Interviewer: This site on a polymerase nucleotidyl transferase domain-containing protein mixes hydrophobic side chains with charged ones, many of them acidic. How does a nanobody cover the oily parts without stranding a charge away from water?

The target sequence is: MAMTEEGLIEEAGRRLTAAAPDADIILFGSRARGEARPDSDLDLLVIEPDFARRGEEYGRLRKELRGLDVAIDLVIYRRREAEEWGDVPGSFLNRVLGEGRVLAGT

The starting nanobody is: ELQLVESGGGLVQAGGSLTVSCAASGFLIIVYTLHWSRQAPGKERELVATISSDGRTSYADTVKGRFTISRDNAKNTLYLQMNSLKPEDTAMYYCARRRSPSSGGDYWGQGTQVTVSG

Designer: We can follow that one round at a time, comparing each variant with the incumbent, the best design so far. Structures and outcomes alike come from computational prediction, not measurement. Numbering is sequential along each chain, with no antibody scheme.

Interviewer: Does Y32K, in the binder's CDR1 loop, weaken the interaction?

Designer: Yes, it is predicted to weaken it greatly. The tyrosine lies against target G86, D87 and L97 and hydrogen-bonds to the G86 backbone. Lysine might seem a good partner for an aspartate, but it gives no reliable binding pose, perhaps because it lacks the ring's broad surface.

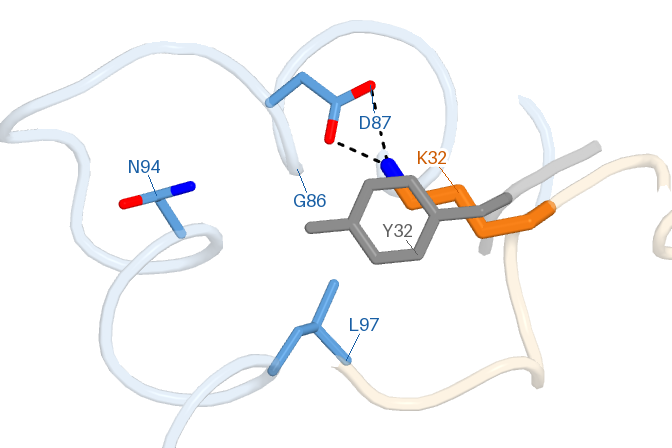
Y32K, with the old side chain in gray, the new one in orange, and target G86, D87, N94 and L97 in blue. Dashes in these pictures mark polar contacts in a single prediction; only those that persist from model to model count as bonds in the text.

Interviewer: Is complex formation favored or disfavored by L28F, also in CDR1?

Designer: Strongly disfavored, in the prediction. The leucine nestles among target I26, L97, G100 and V102, and its backbone hydrogen-bonds to that of L97. With phenylalanine the placement becomes uncertain, suggesting that this hydrophobic patch cannot accommodate a rigid ring.

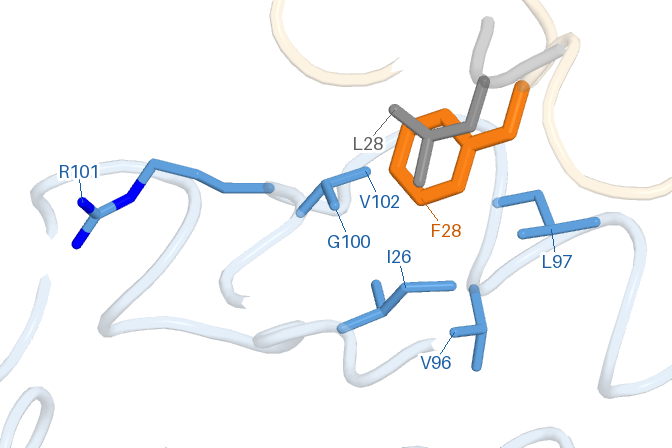
L28F with target I26, L97, G100 and V102.

Interviewer: Could V31I, in the same loop, boost binding?

Designer: Yes, predicted binding improves, and this becomes the incumbent. Isoleucine keeps valine's contacts with target A82, E83 and L97 and adds G86, so the extra carbon probably fills spare room. Binder Y32 switches its hydrogen bond to target D87, which binder S100 and S102 also engage, while binder L28 loses its backbone bond.

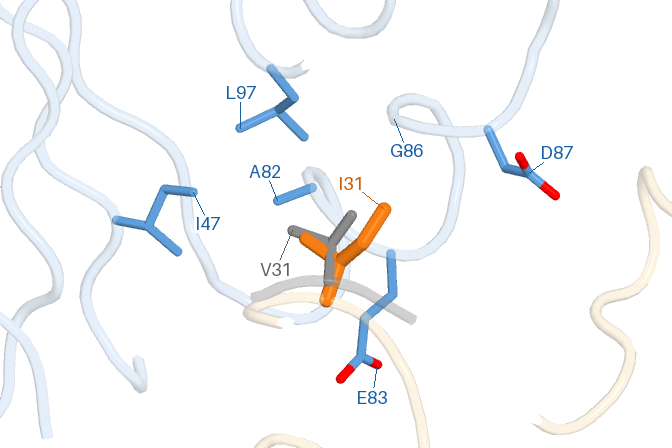
V31I with target A82, E83, G86 and L97.

Interviewer: If Y32K is made on this new background, is the binder stronger or weaker?

Designer: Much weaker, by prediction. The tyrosine now touches and hydrogen-bonds to target D87, yet a positive charge in its place again leaves no convincing complex.

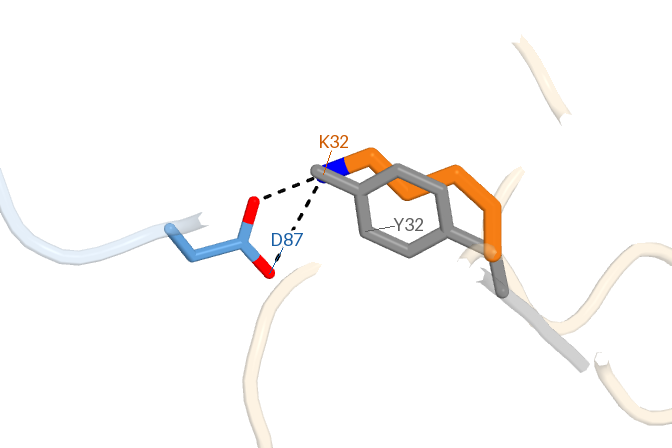
Y32K with target D87.

Interviewer: Does D54G, in CDR2, improve complementarity?

Designer: No, computed binding is about the same, so the aspartate stays. Either residue only grazes target R79, which suggests that little depends on this side chain at this stage.

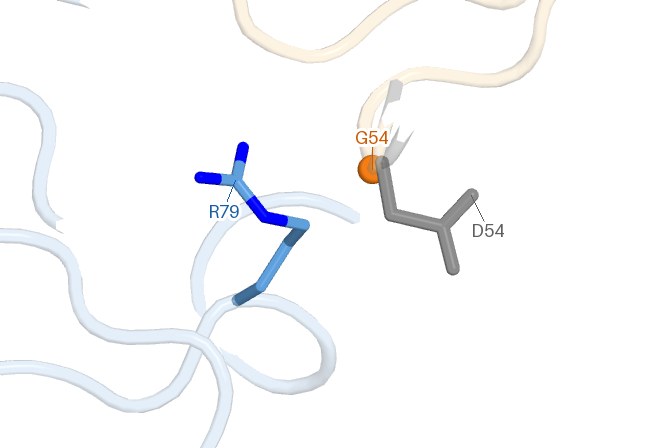
D54G with target R79.

Interviewer: Does I31N hurt binding?

Designer: Yes, predicted binding suffers badly. Isoleucine rests on target A82, E83, G86 and L97, whereas the asparagine variant has no dependable pose. The sizes are similar, so the likely cost is burying a polar amide against mostly nonpolar atoms.

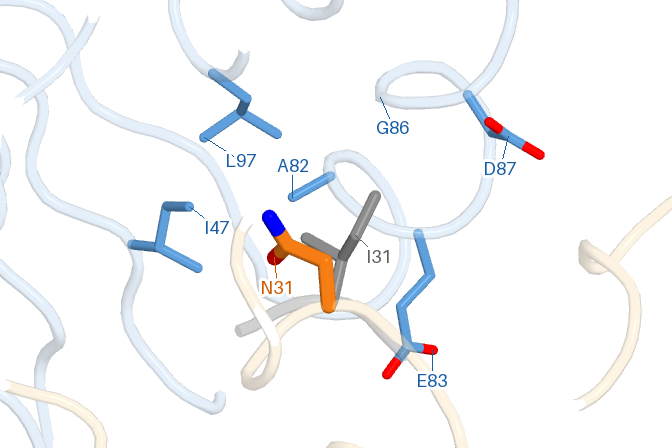
I31N, laid onto the earlier pose, with target A82, E83, G86 and L97.

Interviewer: Do I29L in CDR1 and S52D in CDR2, made together, weaken the interaction?

Designer: No, the modelled interaction tightens, and both are carried forward. Neither position touches the target consistently, before or after. Elsewhere, binder F27 gains contact with target L97 and G98, and binder L28 recovers its backbone bond, although a hydrogen bond to target R79 and a contact with target G86 disappear. The loop may settle differently, but neither substitution can be credited alone.

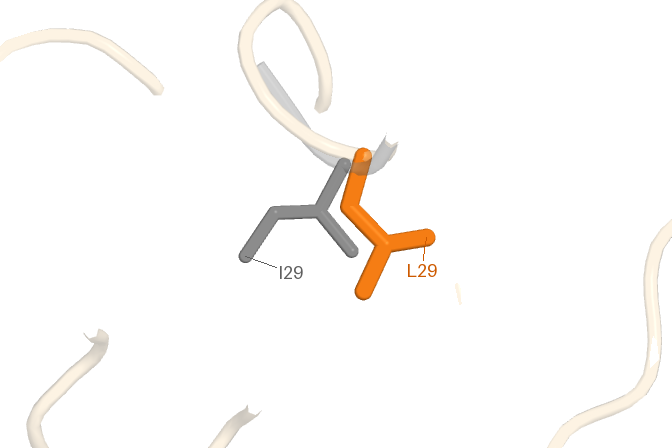
I29L, with no target residue close enough to be drawn.

Interviewer: Is complex formation favored or disfavored by R97T, in the binder's CDR3?

Designer: Favored in the prediction, making this the incumbent. The arginine forms a salt bridge with target D87, while threonine makes no lasting contact. However, binder F27, I30 and I31 gain contacts with target N94, I47 and G86 respectively, as binder Y32 leaves target L97. An exposed salt bridge is often worth little, and better CDR1 seating may outweigh it.

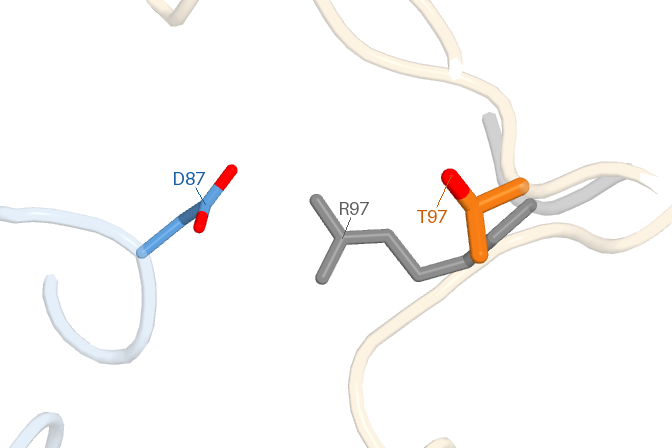
R97T with target D87.

Interviewer: Could G26L, in the binder's CDR1, boost binding?

Designer: No, it is expected to reduce binding sharply. The glycine merely brushes target G98, and with leucine the binder cannot be placed reliably. So faint a contact does not explain the loss; the loop may need glycine's small size or backbone freedom.

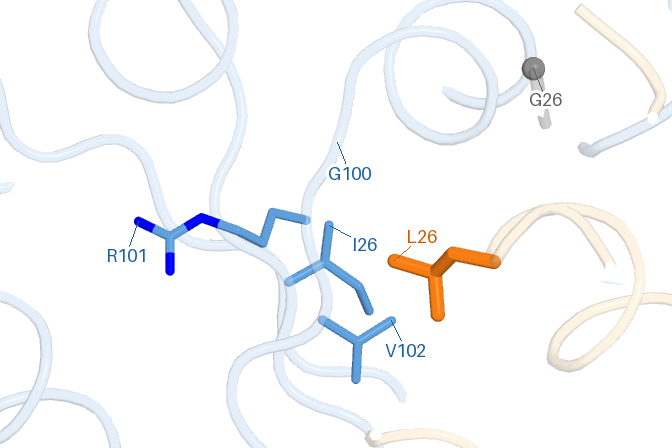
G26L, laid onto the earlier pose, with target I26, G100, R101 and V102.

Interviewer: With I31F and the CDR2 substitution S53K together, would you call the binder stronger or weaker?

Designer: Far weaker, as modelled, with no settled pose. Binder I31 fits against target A82, E83, G86, D87 and L97, while binder S53 touches target R79 and hydrogen-bonds to E83. The ring could be too bulky, or the arginine could repel the lysine, but this round cannot separate the two.

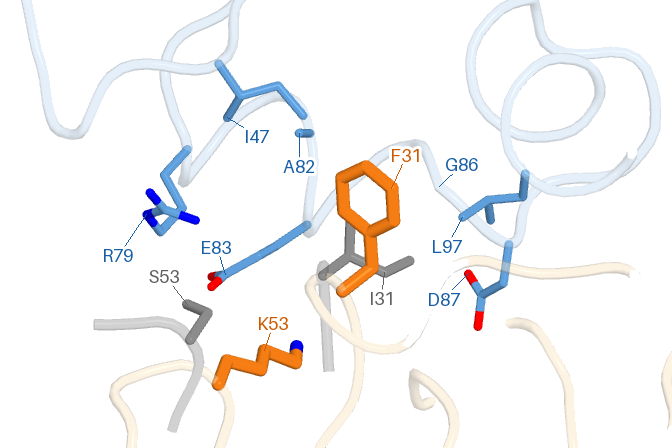
I31F and S53K with target R79, A82, E83, G86 and L97.

Interviewer: Does I30L, in CDR1, improve complementarity?

Designer: No, predicted binding is essentially unchanged, and isoleucine stays. Leucine keeps the contacts with target D24, I26 and L97 but loses I47. This spot seems to tolerate different branching in an aliphatic side chain of the same size.

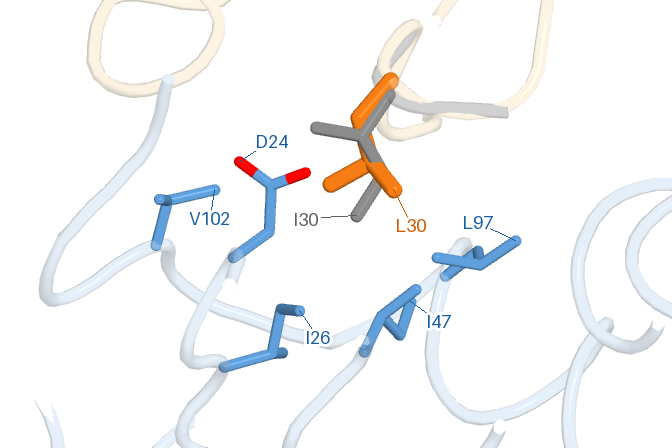
I30L with target D24, I26, I47 and L97.

Interviewer: Does going back with I31V hurt binding?

Designer: Yes, it hurts predicted binding. Valine holds on to target A82 and L97 but no longer reaches E83, G86 or D87, and binder D54 ends up near the like-charged target E83. This supports the idea that isoleucine's extra carbon fills useful space.

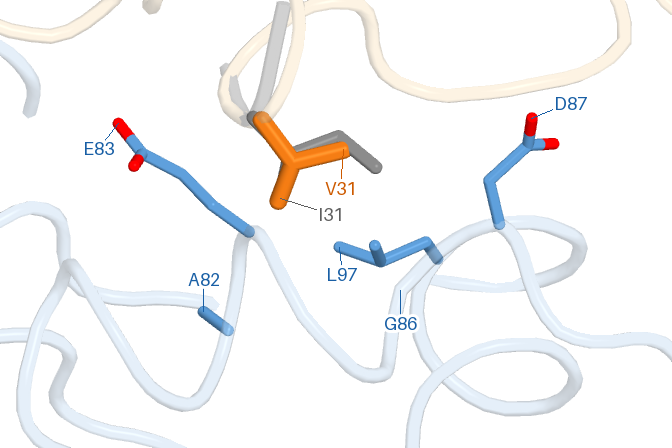
I31V with target A82, E83, G86, D87 and L97.

Interviewer: Does I30K weaken the interaction?

Designer: Yes, severely, according to the prediction, and no clear binding mode remains. Although the isoleucine touches acidic target D24, its other partners, I26, I47 and L97, are hydrophobic. Stripping water from a lysine there probably costs more than an ion pair could repay.

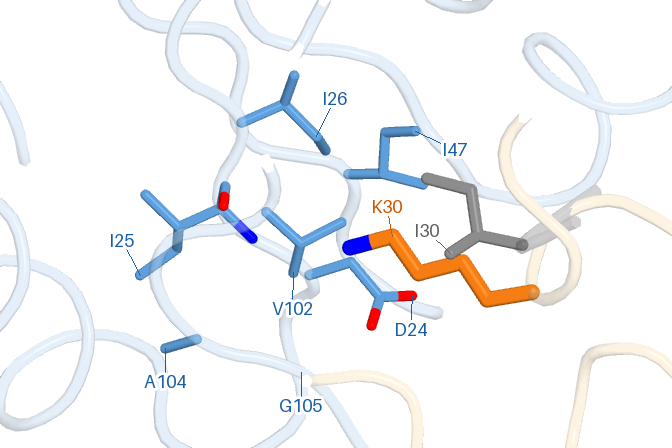
I30K, laid onto the earlier pose, with target D24, I26, I47 and V102.

Interviewer: Is complex formation favored or disfavored by I31L with Y32K?

Designer: The prediction strongly disfavors it. Here the lysine does form a salt bridge with target D87, replacing tyrosine's hydrogen bond and packing. Leucine keeps target A82, E83 and L97 but misses G86 and D87, and binder F27, I30 and S53 also shed contacts. The blame cannot be divided, though Y32K fares badly alone too.

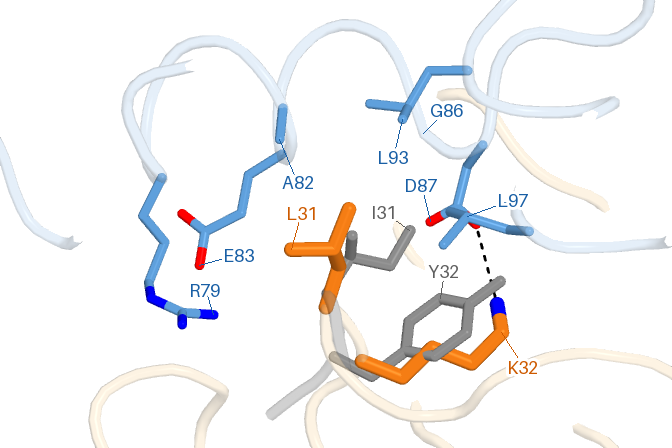
I31L and Y32K with target A82, E83, G86, D87 and L97.

Interviewer: Could L28V boost binding?

Designer: No, it is predicted to reduce it. Valine retains the backbone hydrogen bond and touches target L97 and V102, but falls short of I26 and G100. Taken with the phenylalanine result, this suggests leucine is close to the size the patch accepts.

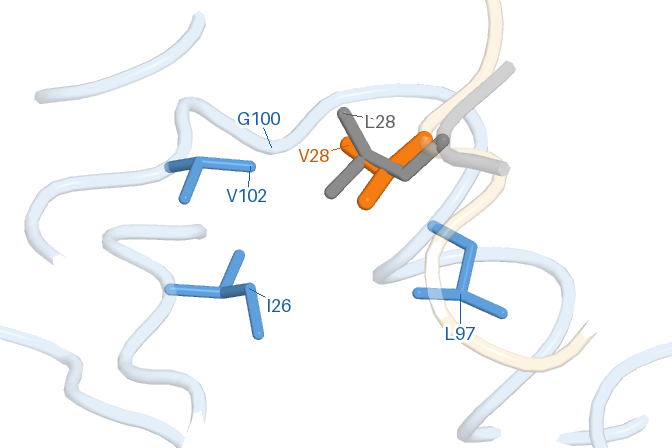
L28V with target I26, L97, G100 and V102.

Interviewer: Would R99D, in CDR3, make a stronger or weaker binder?

Designer: A much weaker one, by prediction. Binder R99 forms a salt bridge with target D87 in the incumbent, and the aspartate variant finds no trustworthy pose. Reversing the charge probably turns attraction into repulsion.

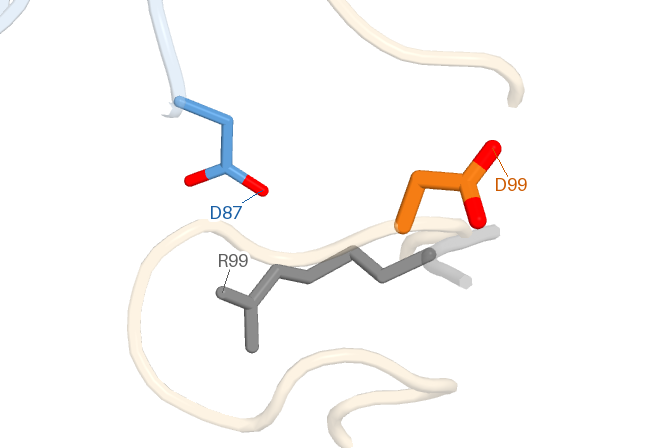
R99D, laid onto the earlier pose, with target D87.

Interviewer: Does I30R improve complementarity?

Designer: No, computed binding worsens greatly. Isoleucine's fit against target D24, I26, I47 and L97 gives way to an uncertain complex. As with lysine, a long, charged side chain seems ill suited to this largely oily spot.

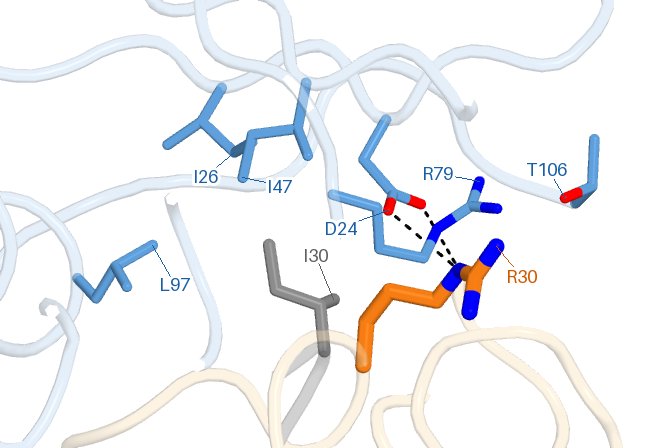
I30R with target D24, I26, I47, R79 and L97.

Interviewer: Do L28H and S53R together hurt binding?

Designer: Yes, the predicted loss is large, with no well-defined pose. Histidine brings a polar ring to leucine's place among target I26, L97 and V102. Arginine replaces a small hydrogen-bond partner of target E83 with a bulky cation beside target R79. Either or both could be responsible.

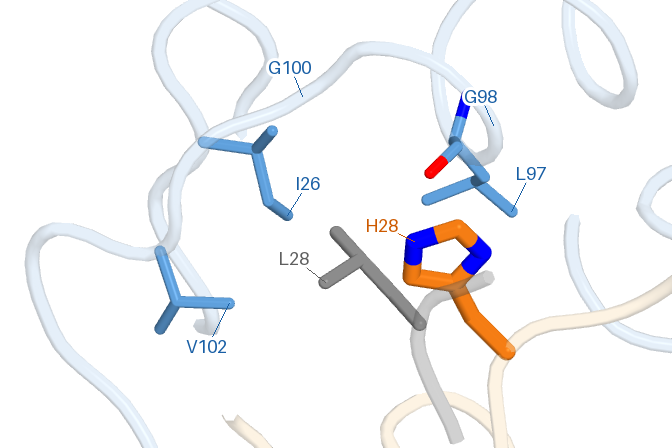
L28H with target I26, L97, G100 and V102.

Interviewer: Does I30F with S53Q weaken the interaction?

Designer: Yes, the modelled interaction is far weaker and its geometry uncertain. Both substitutions add bulk, one where isoleucine meets target I26, I47 and L97, the other where serine meets target R79 and E83. Crowding is plausible, but neither change is isolated.

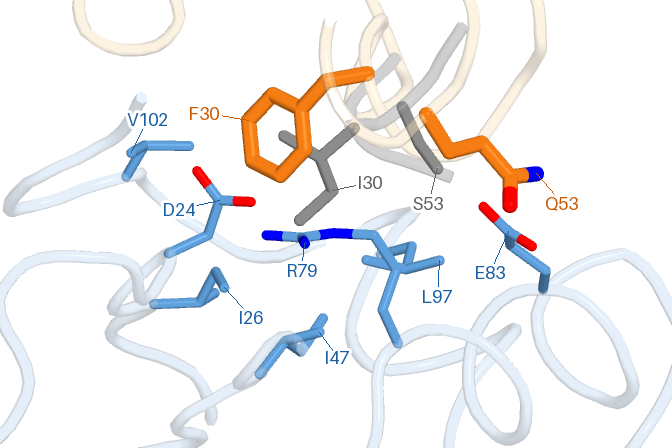
I30F and S53Q, laid onto the earlier pose, with target I26, I47, R79, E83 and L97.

Interviewer: Which design comes out best overall?

Designer: The one carrying I29L, V31I, S52D and R97T. It is predicted to bind far better than the start, with a confidently modelled interface.

Its sequence is: ELQLVESGGGLVQAGGSLTVSCAASGFLLIIYTLHWSRQAPGKERELVATIDSDGRTSYADTVKGRFTISRDNAKNTLYLQMNSLKPEDTAMYYCATRRSPSSGGDYWGQGTQVTVSG

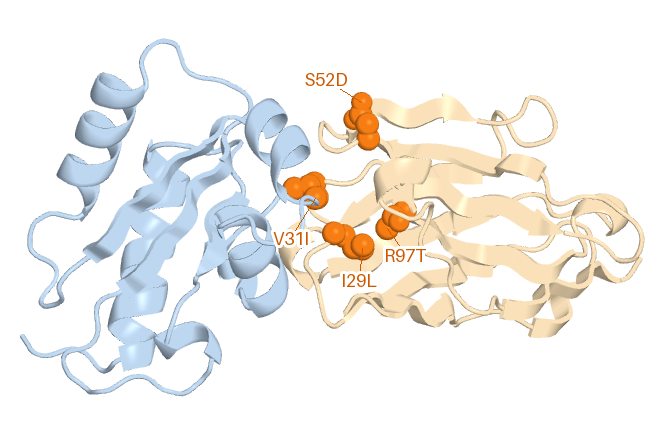
The whole final complex, with the target in pale blue, the binder in pale orange and the side chains that differ from the start as orange spheres.

Interviewer: So what does this target want from a binder?

Designer: The predictions favor closely fitted aliphatic side chains in CDR1, gathered around target L97: leucine at binder position 28, isoleucine or leucine at 30, and isoleucine at 31, with F27 alongside. Around that core, they favor tyrosine at 32 and arginine at 99 facing target D87. Binder S53 and N73 hydrogen-bond to target E83 and D24 respectively, and binder D54 pairs with target R79, though the individual worth of those bonds is unproven. Positions outside the contact surface can matter too, as the I29L and S52D pair suggests, and threonine is preferred at binder position 97 even at the cost of a salt bridge.

They argue against charged or polar groups in the core, a larger or smaller residue at 28, leucine in place of binder G26, lysine at 32 and an acid at 99. Large residues at 53 are suspect, though they appear only in paired substitutions. Overall, the predictions favor fitting the hydrophobic patch over adding positive charges to chase the acids around it.